# Mutating a nanobody against a TrmH-family RNA methyltransferase

The target, a TrmH-family RNA methyltransferase from Sutterellaceae: MSRTIIESDANPRMKRWRKLAKEARAVKREGATLIEGIHLAESALENPKIAVDAVLLSEKTATDEALDLAEALMREKNARVYVLADRLYDELAPVEHGVGIMCEMPVPKTDALDFGSADVLYLDGIQDAGNAGTLIRTAVAAGFRTIAASPGTAQLWAPKVLRAGMGAHFGARIFEGVTPEAFRGAFKGQILAADARGGENLFTAPMATDGPVAWIMGAEGPGVSDAALAVADARRLIPIEAACESLNVGAAAAVCLFETRRRRMI

The starting nanobody: QWQLVESGGGLVQAGGSLRLSCTASGFKSDDIIWGWYRQTAGNEREWVAFITPEDGTLYADSVKGRFTISRDNAKNTVYLQMNSLKPEDTAVYYCAALNLDLLEMSWGQGTPVTVSS

The site is largely helical. One target helix presents Arg137, Thr138, Ala141 and Ala142, another presents Ala251, Ala254, Phe258 and Arg262, and a nearby loop carries Leu247 and Asn248. Numbering is sequential along each chain rather than by an antibody scheme.

All structures and binding outcomes here are computer predictions, not measurements. Each round mutates the template, meaning the best nanobody so far, and is compared with it.

## Round 1: G56Q

Problem: What does G56Q do to target engagement?

Solution: Engagement is predicted to strengthen. In CDR2, Gly56 has no steady contact, whereas glutamine rests against the target's Leu247 and hydrogen-bonds to Asn248 and the backbone of Ser246 and Asn248. Reaching this loop probably explains the gain, and Gln56 joins the template.

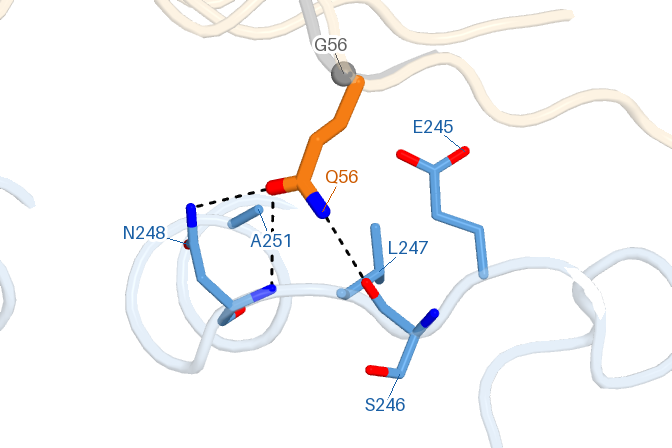
G56Q near target Ser246, Leu247 and Asn248, with the old side chain gray, the new one orange and target residues blue. Only one of the repeated predictions is pictured each time, with dashes for its possible hydrogen bonds; the description keeps to bonds found in a majority of the models.

## Round 2: D31W+L100E

Problem: Would the D31W+L100E variant lose its grip?

Solution: Yes, its modelled grip loosens sharply. In CDR1, Asp31 forms a salt bridge with target Arg137, which tryptophan only grazes. In CDR3, Glu100 keeps leucine's packing and trades a backbone hydrogen bond to Arg137 for a salt bridge and a bond to target Thr138. Either mutation could be responsible, and neither is kept.

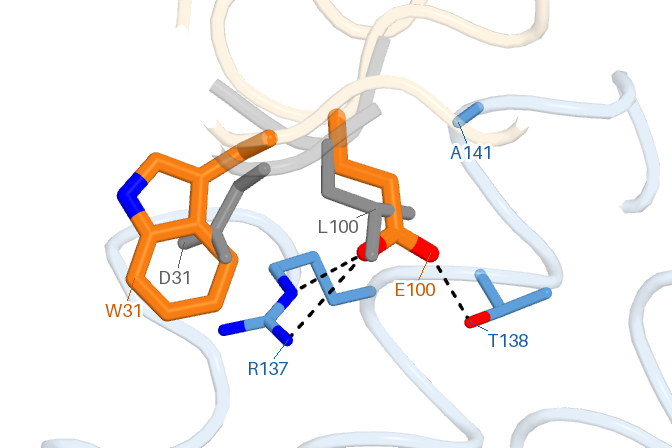
D31W+L100E beside target Arg137 and Thr138.

## Round 3: M105F

Problem: Is M105F good or bad for binding?

Solution: Bad; predicted binding drops. Like methionine, phenylalanine at this CDR3 position lies against target Phe258 and Arg261 and shares a backbone hydrogen bond with Ala141. These contacts do not explain the loss. The template stands.

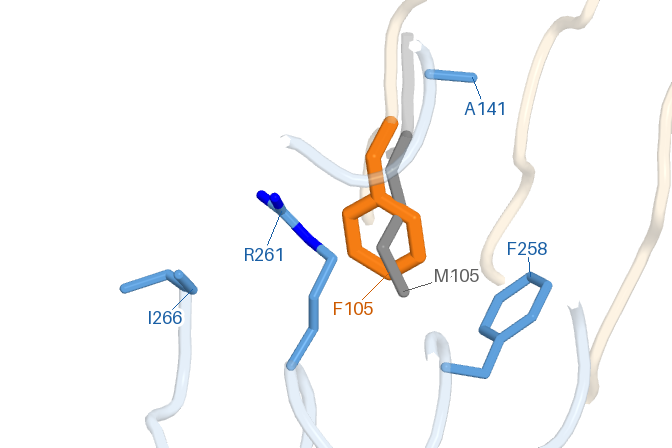
M105F beside target Ala141, Phe258 and Arg261.

## Round 4: L98K

Problem: How does L98K affect engagement?

Solution: Weaker engagement is expected. Leu98 in CDR3 nestles among target Thr138, Ala141, Ala142 and Phe258. With lysine, the nanobody docks differently, and this residue meets target Met74, Arg75 and Asn78 instead. The largely nonpolar pocket probably cannot accommodate a charge. Leu98 stays.

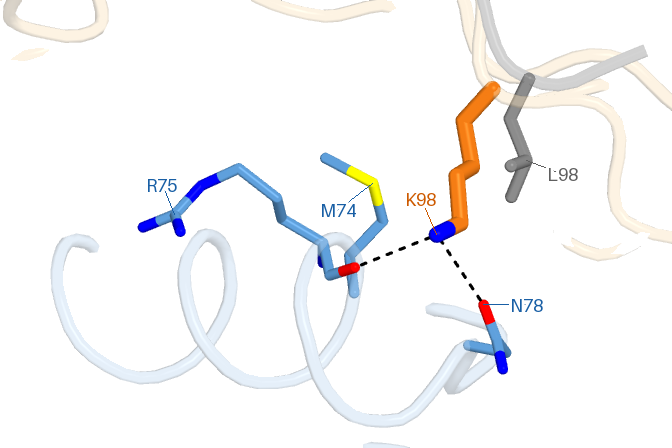
L98K near target Met74, Arg75 and Asn78, with the old binder laid onto the new pose.

## Round 5: P53I+M105F

Problem: Would P53I+M105F loosen the nanobody's hold?

Solution: No, the predicted hold tightens, and both mutations enter the template. Neither proline nor isoleucine at CDR2 position 53 makes steady contact, and Phe105 keeps methionine's partners. Framework Trp107 leaves target Met265 and hydrogen-bonds to the Ile266 backbone. Since M105F alone does worse, P53I appears to make the difference, perhaps by changing the loop's shape.

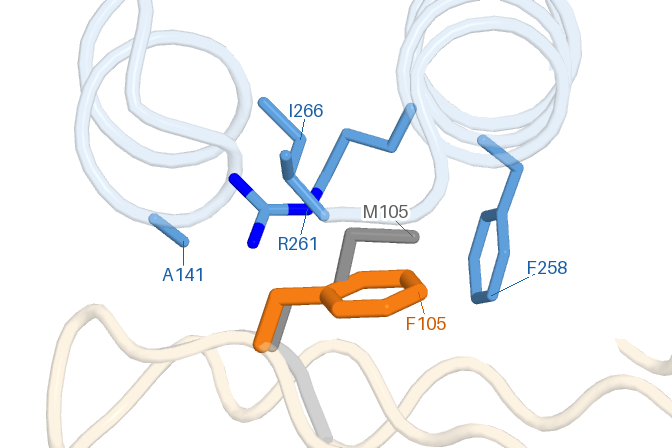
M105F with target Phe258, Arg261 and Ile266.

## Round 6: F50E+L103I

Problem: Is F50E+L103I a good move or a bad one?

Solution: Bad; computed binding falls steeply, and the pair is dropped. Phe50 in CDR2 normally contacts target Phe203, Val255 and Phe258, while Leu103 in CDR3 touches Arg137, Val140, Ala141 and Ala168. The variant cannot be placed reliably on the target. A charge facing that hydrophobic patch is a plausible cause, though isoleucine's different branching may contribute.

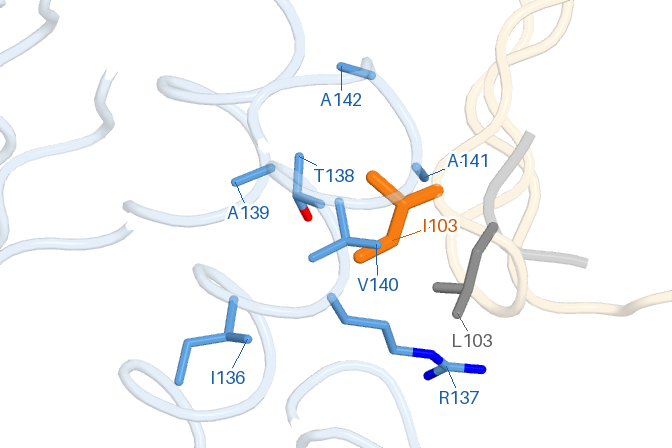
L103I near target Arg137, Val140 and Ala141, with the variant laid onto the earlier design's pose.

## Round 7: D31E+F105W

Problem: What follows for engagement from D31E+F105W?

Solution: Much weaker engagement is predicted. Glu31 retains the salt bridge to target Arg137. Trp105 adds packing against target Ala142 and Met265 but loses the backbone bond with Ala141, and the nanobody's Trp107 loses its bond to Ile266. The larger ring may displace this stretch, although the mutations are not separated here. Neither is kept.

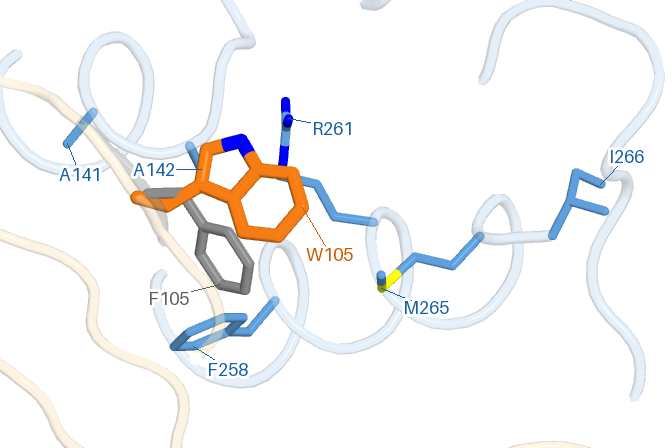
F105W among target Ala141, Ala142, Phe258 and Met265.

## Round 8: Q56E

Problem: Would Q56E cost the nanobody any grip?

Solution: No, the modelled grip stays about the same. Glutamate still leans on target Leu247 but lacks glutamine's hydrogen bonds to the Ser246 and Asn248 backbone. This suggests that packing matters more here than those bonds. The template retains Gln56.

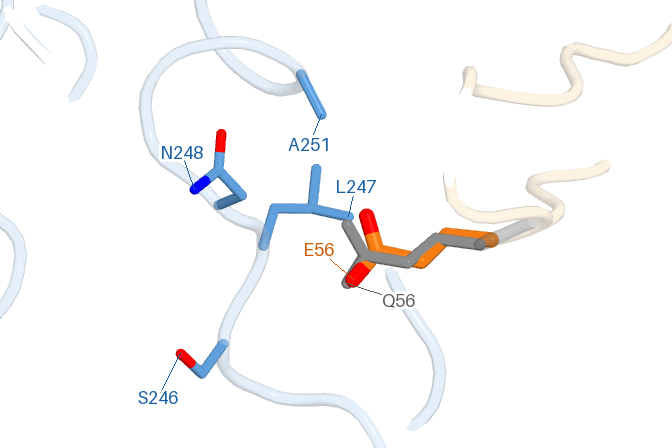
Q56E beside target Ser246, Leu247 and Asn248.

## Round 9: I33Y

Problem: Does I33Y help or hurt binding?

Solution: It helps; predicted affinity rises. Ile33 in CDR1 touches target Ala254 and Phe258. Tyrosine keeps both, adds Ala251 and hydrogen-bonds to its backbone, while several CDR2 contacts rearrange. A long ring with a polar tip seems to suit a helix face where small alanines leave the backbone accessible. Tyr33 is carried forward.

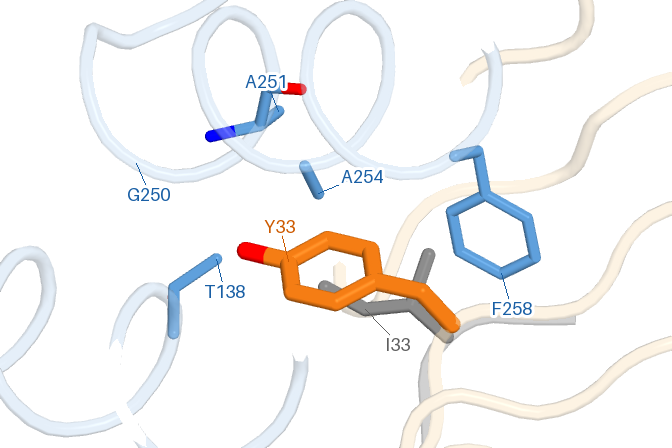
I33Y beside target Ala251, Ala254 and Phe258.

## Round 10: L98W

Problem: What happens to engagement with L98W?

Solution: It is predicted to weaken greatly. Tryptophan meets the same target residues as leucine, Ala141, Ala142 and Phe258, but the nanobody's Tyr33, Phe50 and Gln56 each lose a contact. The bulky ring probably wedges the surfaces apart. Leu98 remains.

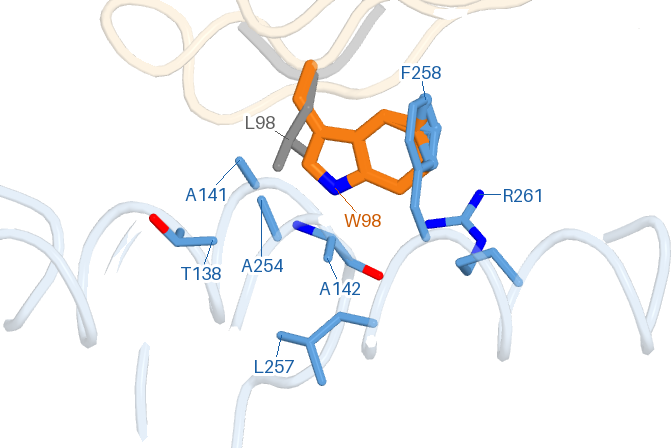
L98W among target Ala141, Ala142 and Phe258.

## Round 11: D101N

Problem: Would the grip slip with D101N?

Solution: No, the computed grip is essentially unchanged. Asp101 in CDR3 forms a salt bridge with target Arg137, which neutral asparagine merely brushes. That bridge appears dispensable, perhaps because the nanobody's Asp31 pairs with the same arginine. The template keeps Asp101.

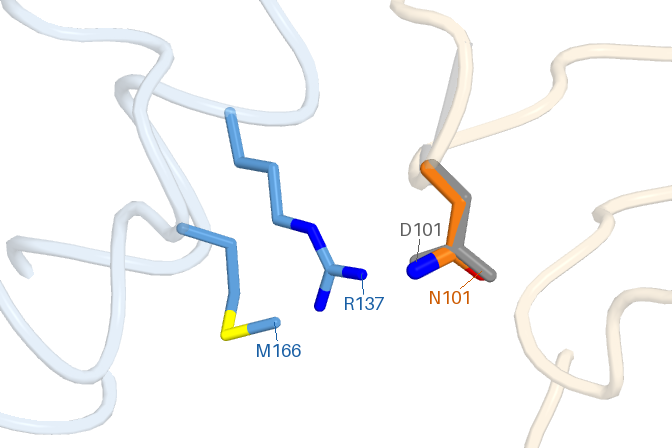
D101N near target Arg137 and Met166.

## Round 12: E54D

Problem: Is E54D good or bad for affinity?

Solution: Neither, really; predicted affinity holds steady. Glu54 in CDR2 hydrogen-bonds to target Asn248, while the shorter aspartate makes no lasting contact. The bond seems to contribute little, and the template is unchanged.

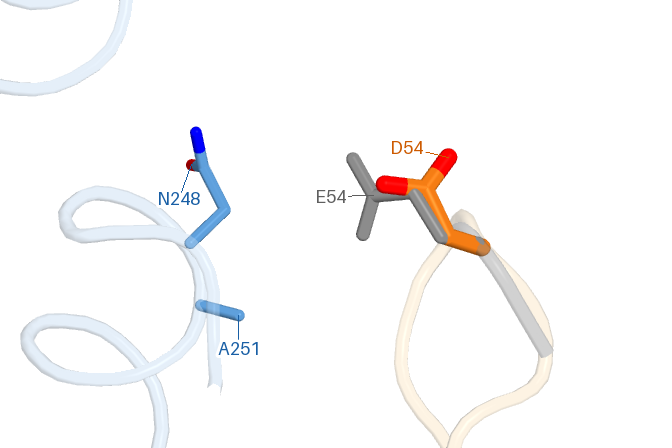
E54D near target Asn248 and Ala251.

## Round 13: W34Q+L100I

Problem: How does engagement respond to W34Q+L100I?

Solution: It is expected to weaken. CDR1 position 34 only skims target Phe258 with either side chain, and Ile100 preserves leucine's contacts with target Arg137 and Thr138, so direct contacts explain little. Losing tryptophan might disturb the nanobody's own packing, but neither mutation is tested alone. Both are set aside.

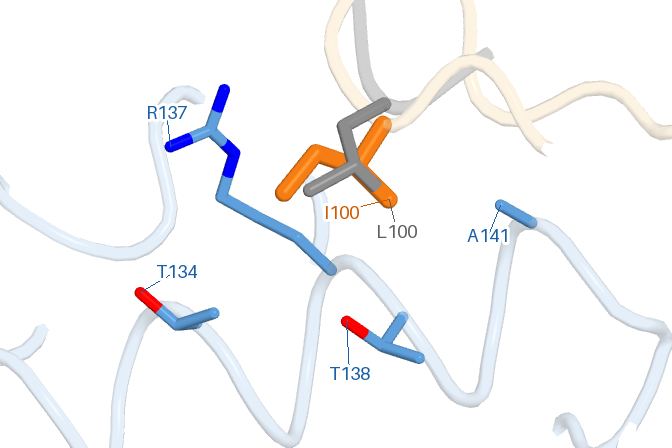
L100I beside target Arg137 and Thr138.

## Round 14: L98Y

Problem: Would an L98Y variant hold the target less firmly?

Solution: Yes, its predicted hold is far looser. Tyrosine gives up leucine's contact with target Ala141 and reaches Leu257, bonding to its backbone. Meanwhile, the nanobody's Tyr37, Arg45 and Gln56 each lose a contact. As with tryptophan, the ring is probably too large for the pocket, and Leu98 stays.

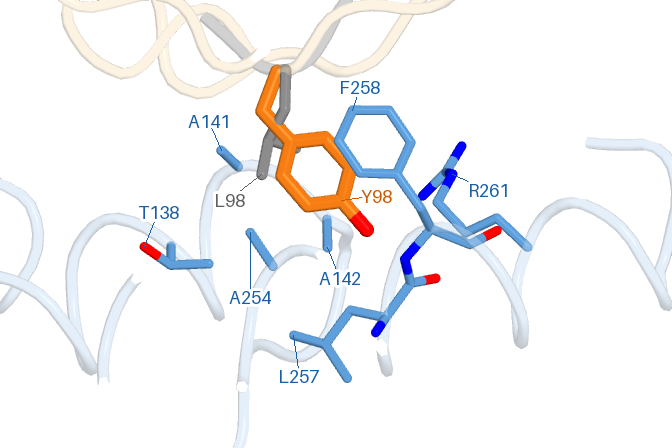
L98Y among target Ala142, Leu257 and Phe258.

## Round 15: F105W

Problem: Is F105W by itself good or bad for binding?

Solution: Bad; modelled binding drops, so Phe105 stays. Tryptophan still contacts target Phe258 and Arg261 and gains a hydrogen bond to the Ile266 backbone, but the backbone bond with Ala141 disappears. Both Trp105 variants lose that bond, suggesting that the extra bulk pulls the main chain out of position.

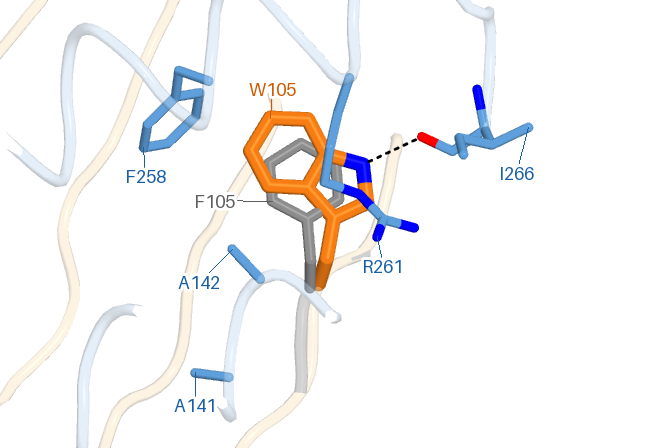
F105W beside target Ala141, Phe258, Arg261 and Ile266.

## The resulting design: I33Y+P53I+G56Q+M105F

The best design is the template from round 9, with far better predicted binding than the start.

Its sequence: QWQLVESGGGLVQAGGSLRLSCTASGFKSDDIYWGWYRQTAGNEREWVAFITIEDQTLYADSVKGRFTISRDNAKNTVYLQMNSLKPEDTAVYYCAALNLDLLEFSWGQGTPVTVSS

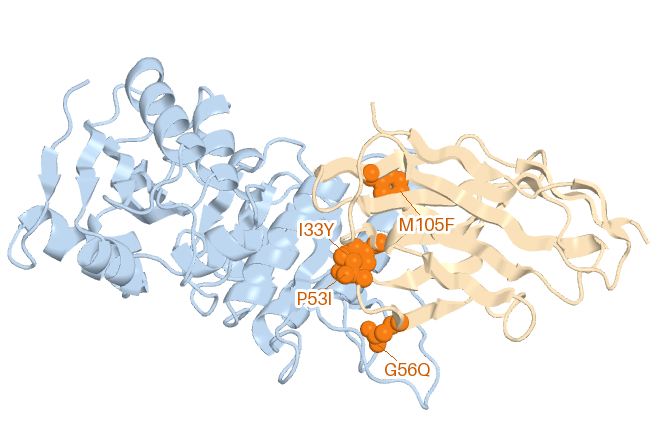
The whole final complex, with the target pale blue, the binder pale orange and side chains that differ from the start as orange spheres.

## What this target wants

The predictions favor a hydrophobic center around target Phe258, supplied by the nanobody's Tyr33, Phe50, Leu98 and Phe105. Position 98 does best with a medium, nonpolar side chain: leucine beats lysine, tryptophan and tyrosine. Position 33 benefits from a ring that can also hydrogen-bond, and position 56 from a side chain that reaches target Leu247. Phe105 is favored only alongside Ile53, which makes no steady contact itself.

At the edge, the favored design pairs Asp31 with target Arg137 and packs Leu100 and Leu103 nearby, though these three are only tested in double mutants. The polar contacts of the nanobody's Glu54 and Asp101 look individually expendable.

The predictions argue against charge in the hydrophobic center, aromatic bulk at position 98 and tryptophan at position 105, even when the substitution brings a new hydrogen bond.